Scientist: Our target is the S-adenosylmethionine decarboxylase proenzyme from a Gracilibacteria bacterium: MNGNDYINLKFKNDNISAINKPKGTHILAEFYGIEESFGLTEDYLKEKMSLFVKQANLFELGNIFHSFGENSYTFVICLAESHFTLHSWPEDNYLTLDIFVCDYKKDNKEKAFDLFEKVAKFYNPKHIEKKIIYR

The starting design is a 93-residue minibinder: GKERRKKLSKEAKKLGKEAKNEMKKLVKKYNEKDKDKLSDKYKDLEKEADEEFSFAYKFLQKKISNPNFKIEDAVKLFAAVFEQFVFKLKRIR

Predicted structure:
Amino acid sequence: MNGNDYINLKFKNDNISAINKPKGTHILAEFYGIEESFGLTEDYLKEKMSLFVKQANLFELGNIFHSFGENSYTFVICLAESHFTLHSWPEDNYLTLDIFVCDYKKDNKEKAFDLFEKVAKFYNPKHIEKKIIYR
Amino acid sequence: GKERRKKLSKEAKKLGKEAKNEMKKLVKKYNEKDKDKLSDKYKDLEKEADEEFSFAYKFLQKKISNPNFKIEDAVKLFAAVFEQFVFKLKRIR
Repeated sequence: MNGNDYINLKFKNDNISAINKPKGTHILAEFYGIEESFGLTEDYLKEKMSLFVKQANLFELGNIFHSFGENSYTFVICLAESHFTLHSWPEDNYLTLDIFVCDYKKDNKEKAFDLFEKVAKFYNPKHIEKKIIYR
Repeated sequence: GKERRKKLSKEAKKLGKEAKNEMKKLVKKYNEKDKDKLSDKYKDLEKEADEEFSFAYKFLQKKISNPNFKIEDAVKLFAAVFEQFVFKLKRIR
């Protein structure tokens, strides 16, 4: 094993990502304190999220919604070269959010942020833990 | 369509308008109490809530064609949207 293999592997991975693969923006978020936002039906949420996707200039290809009980769900929305997911725990007033928007042919970073802001405004969490990964 | 659909649509529209009016009254009340530094936030929330009530009404219009639709479904939805608004309103302060 060559000396400094960790640093070399990290450098290679960063460069390979930038050169050889489509780039994108990944927003990972945890929403806390959304208790009063749970009163809306599955169909209402589907239509609302489809509207947000459209307003962010993204294209929805399809979705899967699975309910575990009242307001507890996993919702996966397939976007053109991208994805958008929600997972709720109403008992804990908690929701996780994944948005990935690919930079296919252009920088689409602002679309990811716009979608995130619309979702965050809708759920109005008391606190957000957010990480942004560019890949 | 059917006479039932027209009646339900009229009733849902009335409920949505009443809910919007109550929302606006409540925003005005909160704004008058905190009128100096929070006015822009209350104005923004009022706009957001108005858009949400309009979205809810359009959503209900699609559901009225379902023969199992009842006016109580509209009441429940507008109540949920109103409670969401109240929750956001109280968090501004």

Where do they meet?

Colleague: Binder helix 2 lies along the target helix bearing D43, Y44, E47, K48 and L51. Binder helix 3 reaches the target's loops around G39 and N124. All structures and binding outcomes here are computed, not measured.

Scientist: Does N31K/K43D/E48Q in the binder favour binding or disfavour it?

Colleague: It is predicted to favour it, and this mutant becomes the current lead. Q48 still rests against target K121 and adds a hydrogen bond to its backbone. Binder D44 gains a salt bridge to that lysine, while A56 leaves target Y44. Binder positions 31 and 43 make no lasting contact, but the three edits came together, so none gets sole credit.

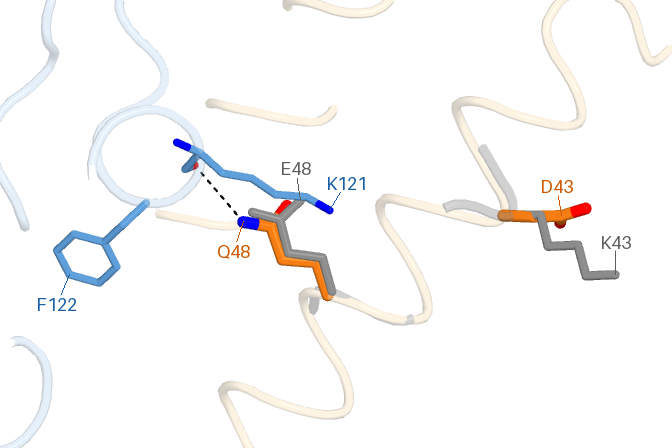
E48Q and K43D with target K121 and F122, showing old side chains in gray, new ones in orange and target residues in blue. The close-ups each come from a single predicted structure, whose polar contacts are dashed; only those that persist from model to model count as bonds in the text.

Scientist: Would Q48V make binding worse or better?

Colleague: Far worse, by prediction. Valine still touches target K121 but cannot make the side-chain hydrogen bond, and binder E52 loses its packing against target K48. Those losses may contribute, as may valine's poor fit in helices.

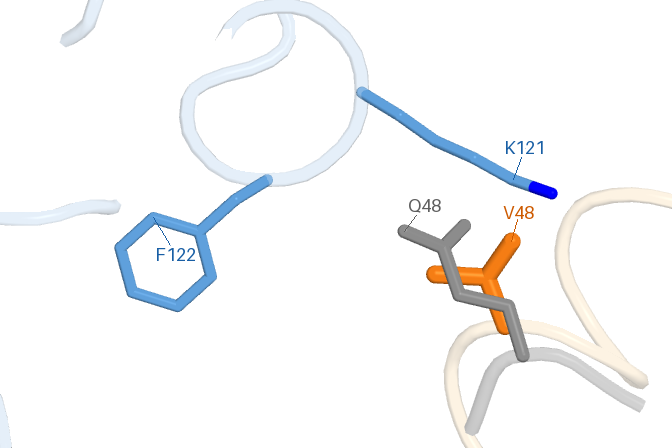
Q48V with target K121 and F122.

Scientist: Rate Q84V as positive, negative or null for affinity.

Colleague: Negative, in the model. On helix 3, Q84 grazes target F38, L40 and F122, whereas valine only brushes E36 and F38. Binder E52 also loses its packing on target K48. Valine may be too short to reach across this hydrophobic patch.

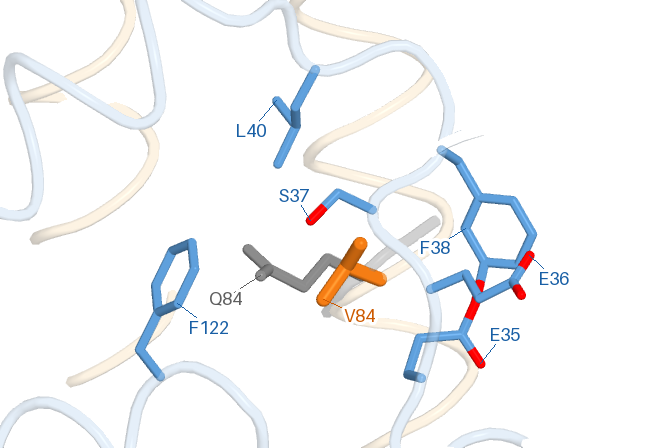
Q84V with target E36, F38, L40 and F122.

Scientist: Characterise the effect of S54D/Q84M/R91K.

Colleague: Neutral: predicted binding is about the same, so the current lead stays. M84 settles against target F38 and F122, K91 keeps the arginine's contacts, and binder position 54 has no steady partner. Q48 loses its hydrogen bond to target K121. Opposing effects could be cancelling.

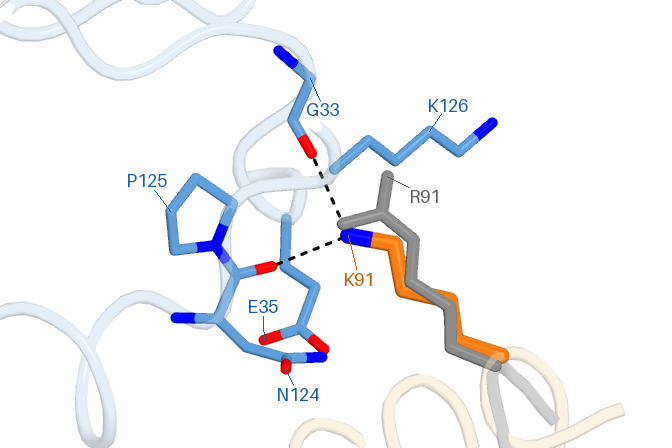
R91K with target G33, N124 and K126.

Scientist: Would swapping the current lead for F55L/V81N/F87Y improve our hit?

Colleague: No, a large predicted setback, with no reliable bound arrangement. In the current lead, F55 covers target Y44, E47, K48 and L51, V81 skims L40 and Y44, and F87 meets E35. Any of the edits could be responsible.

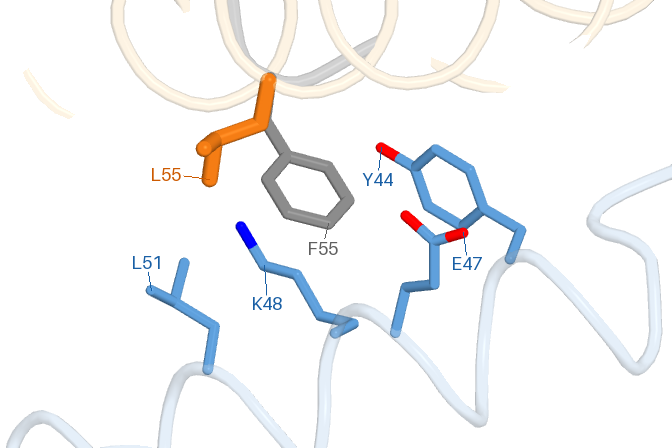
F55L laid onto the earlier design's pose, with target Y44, E47, K48 and L51.

Scientist: Does E83Q favour binding or disfavour it?

Colleague: It disfavours it, the prediction says. This helix 3 residue trades a faint contact with target F38 for one with S37, and binder Q84 gains a hydrogen bond to the backbone of target F122. These contacts don't explain the decline.

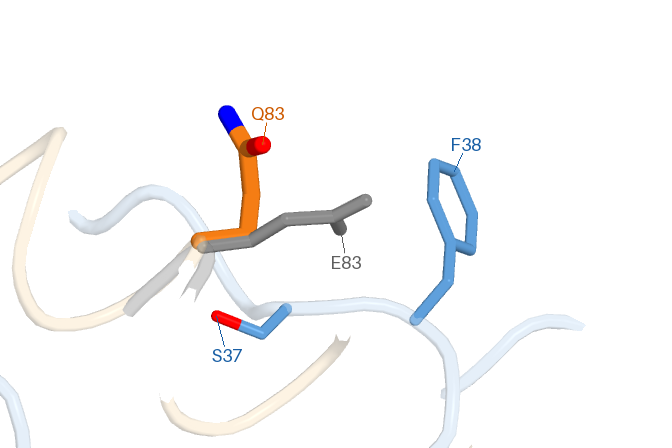
E83Q with target S37 and F38.

Scientist: Would K63R/L77Y/A80M make this a worse binder or a better one?

Colleague: Much worse, as modelled. Binder residue 63 switches its salt bridge from target D43 to E47, and Y77 adds a hydrogen bond to target T41. A80 sits against target F38, G39 and L40, while methionine meets L40 and Y44. Binder E52 loses packing on target K48, and K88 its bond to target F122. The added bulk may shift the helices.

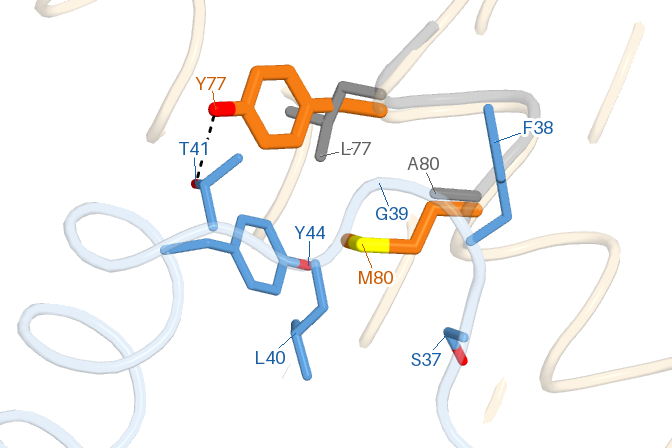
A80M and L77Y with target F38, G39, L40, T41 and Y44.

Scientist: How would you rate L77A for affinity?

Colleague: Negative, by prediction. Leucine leans on target Y44 from helix 3, and alanine falls short of it. Binder A56 picks up a contact with that ring, but D44 loses its salt bridge to target K121. The leucine's hydrophobic cover is probably useful.

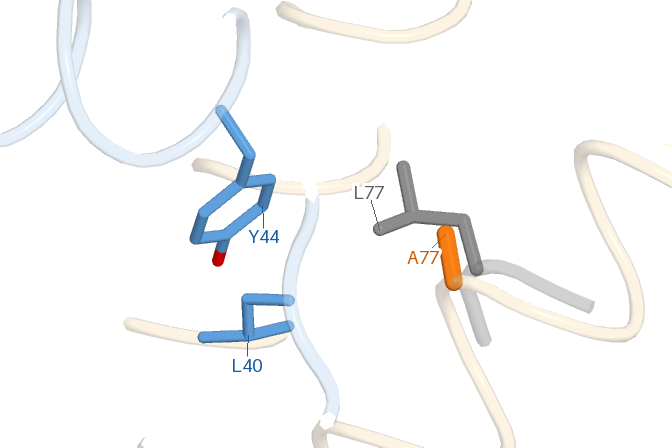
L77A with target L40 and Y44.

Scientist: What is the effect of F55S/L77V/K88R?

Colleague: Strongly unfavourable for computed binding, and the mutant cannot be placed with confidence. It shrinks two side chains that cover target Y44 and replaces K88, which bonds to the backbone of target K121 and F122. Lost hydrophobic packing is a plausible cause, though the edits can't be separated.

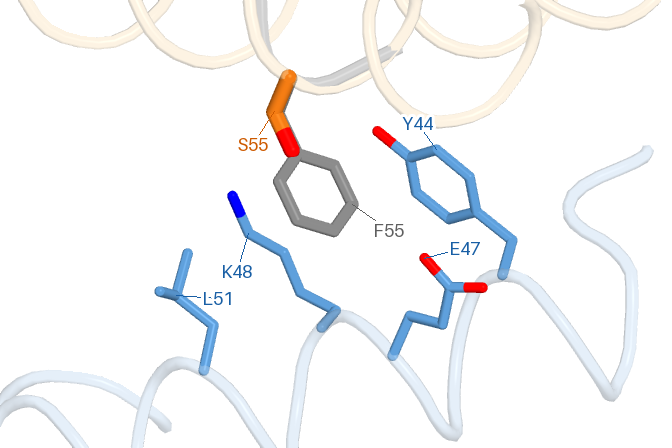
F55S laid onto the earlier design's pose, with target Y44, E47, K48 and L51.

Scientist: Would moving to F59K/K62R/Q84I improve our hit?

Colleague: No, a large setback is expected, with no dependable docking. In the current lead, F59 lies over target D43, Y44 and E47, K62 pairs with E47, and Q84 makes only light contacts. Extra positive charge might seem suited to those acidic residues, but it comes at the cost of a ring.

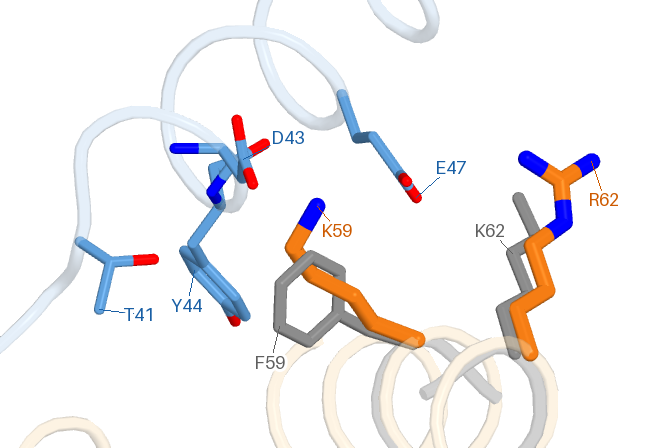
F59K and K62R laid onto the earlier design's pose, with target D43, Y44 and E47.

Scientist: Does Q48H/E52L/F55I help binding or hinder it?

Colleague: It greatly hinders predicted binding, leaving the placement uncertain. Binder E52 hydrogen-bonds to target Y44 and forms a salt bridge with K48, and leucine can do neither. Its helix 2 neighbours Q48 and F55 change too, so the cause is unresolved.

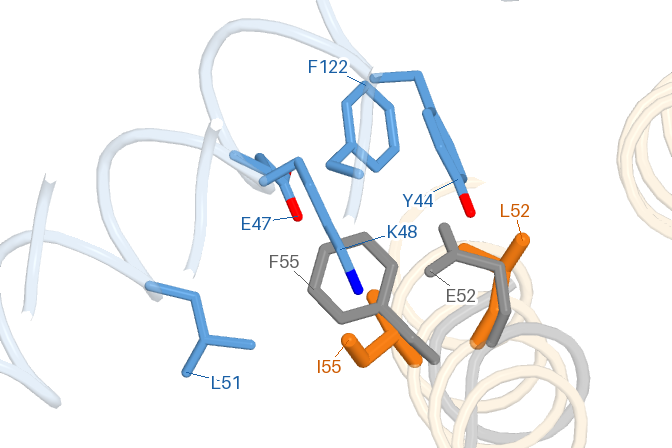
E52L and F55I laid onto the earlier design's pose, with target Y44, E47, K48 and L51.

Scientist: Would F59R/L77S/E83M bind worse or better?

Colleague: Far worse in the model, which finds no convincing complex. F59 and L77 both touch target Y44, and making them polar probably strips cover from that ring. E83, which only grazes target F38, may matter as well.

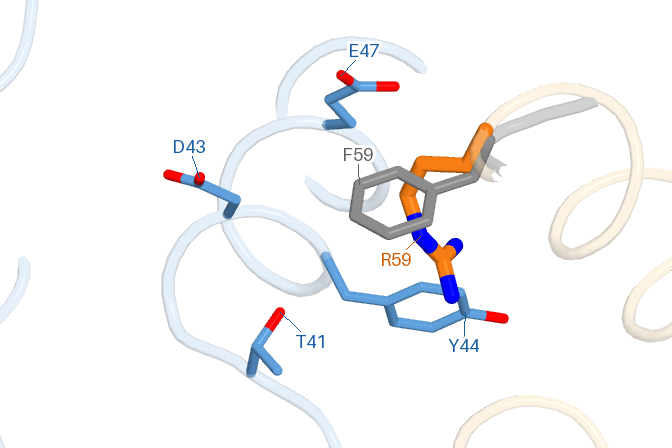
F59R laid onto the earlier design's pose, with target D43, Y44 and E47.

Scientist: Rate F55W for affinity.

Colleague: Strongly negative, as computed, with no trustworthy pose. Phenylalanine fits among target Y44, L51 and, presumably, the carbon stems of E47 and K48. Tryptophan is also aromatic, but may be too large for that space.

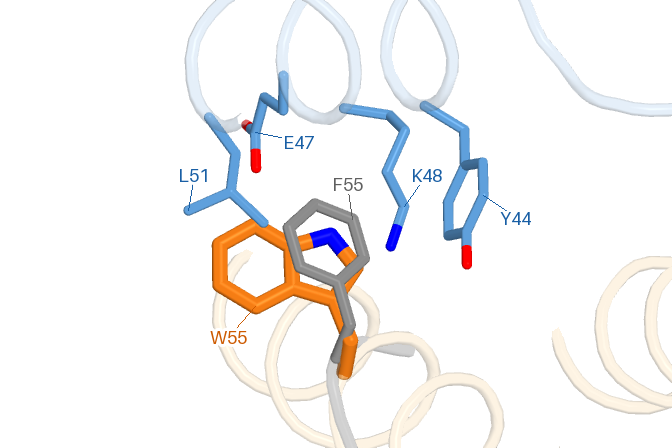
F55W with target Y44, E47, K48 and L51.

Scientist: Characterise F59K on its own.

Colleague: Very unfavourable: predicted binding suffers and no clear pose remains. This edit alone is therefore enough to do the kind of damage seen with F59K/K62R/Q84I. Target D43, Y44 and E47 seem to need a flat packing surface here more than an opposite charge.

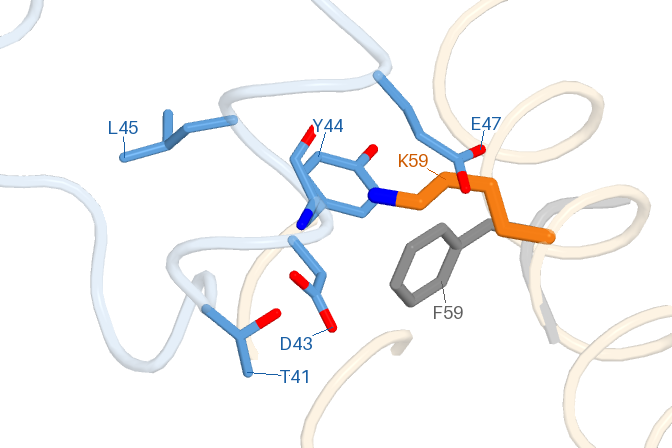
F59K laid onto the earlier design's pose, with target D43, Y44 and E47.

Scientist: Would R91Y improve on the current lead?

Colleague: No, it is a large modelled setback. Near the end of helix 3, arginine bonds to the backbone of target G33 and N124 and rests on K126, while tyrosine holds no steady contact. Binder Q48 also loses its hydrogen bond, and E52 its packing on target K48. A flexible, positive donor seems to suit these loops, since lysine keeps the same contacts.

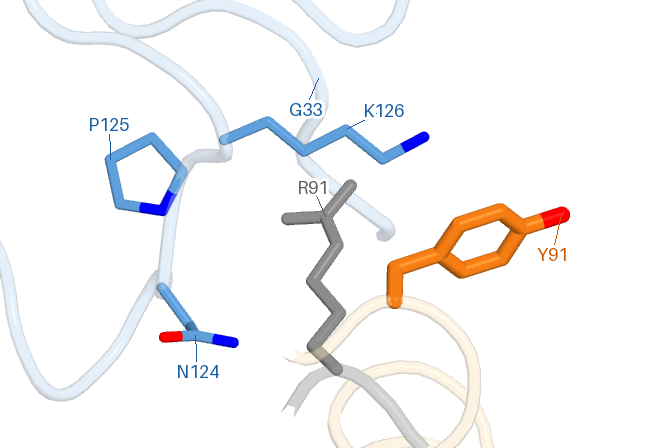
R91Y with target G33, N124 and K126.

Scientist: Does F55L alone favour binding or disfavour it?

Colleague: It heavily disfavours predicted binding, and the binder has no reliable position. Leucine is hydrophobic but lacks the broad ring that spans target Y44 to L51. Taken with F55W, that suggests a need for phenylalanine's particular size and shape.

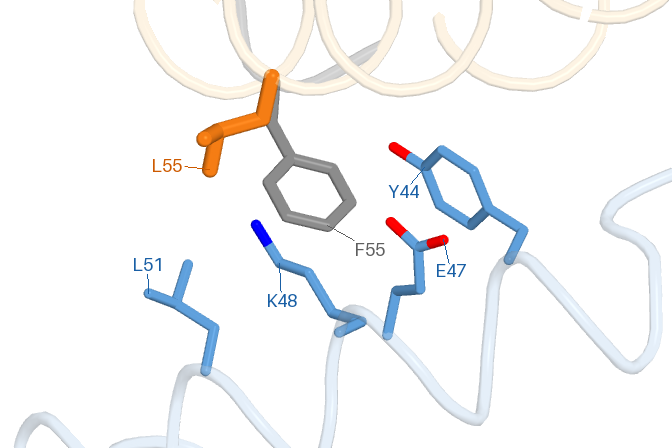
F55L laid onto the earlier design's pose, with target Y44, E47, K48 and L51.

Scientist: Would V81Y make binding worse or better?

Colleague: Far worse, by prediction, with no credible docking. Valine only skims target L40 and Y44, but light contact need not mean spare room. Tyrosine may crowd the interface or the binder's own helices.

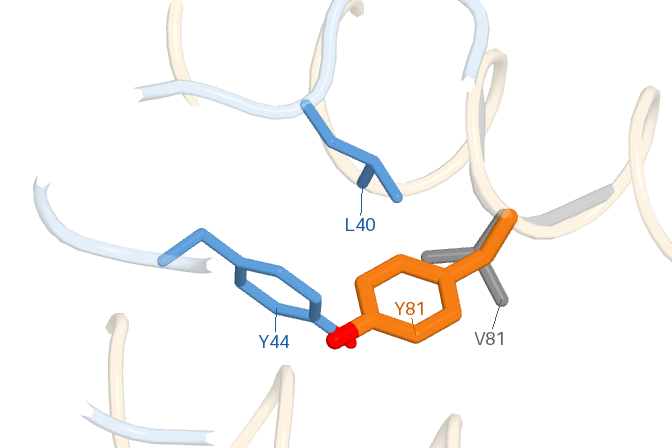
V81Y laid onto the earlier design's pose, with target L40 and Y44.

Scientist: Rate Q84M alone for affinity.

Colleague: Strongly positive, by prediction, and it becomes the current lead. Methionine packs against target F38, L40 and F122, which glutamine only grazes. Its long, flexible, nonpolar chain probably fills that patch, outweighing the lost bond from binder Q48 to target K121. This suggests that S54D, R91K or both offset the benefit earlier.

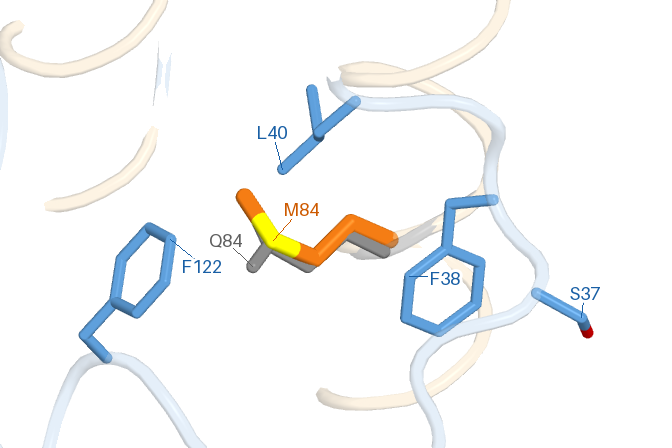
Q84M with target F38, L40 and F122.

Scientist: Which design is best overall?

Colleague: The one carrying N31K/K43D/E48Q/Q84M, predicted to bind far better than the start, with a confidently modelled interface: GKERRKKLSKEAKKLGKEAKNEMKKLVKKYKEKDKDKLSDKYDDLEKQADEEFSFAYKFLQKKISNPNFKIEDAVKLFAAVFEMFVFKLKRIR

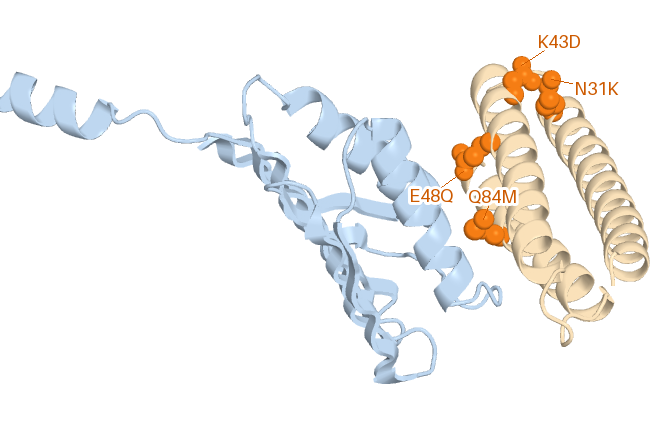
The whole final complex, with the target pale blue, the binder pale orange and side chains that differ from the start as orange spheres.

Scientist: So what does this target want from a binder?

Colleague: The predictions favour a closely fitted hydrophobic centre: binder F55, F59 and L77 around target Y44, and M84 on target F38, L40 and F122. At the edge, they favour R91 reaching the target's loop backbone. The best design also keeps salt bridges from binder D44, E52, K62 and K63, and backbone bonds from K88, though no single edit tests these.

They argue against resizing binder F55, putting a positive charge at 59, trimming L77, neutralising E83, and placing valine at 48 or 84 or tyrosine at 81 or 91.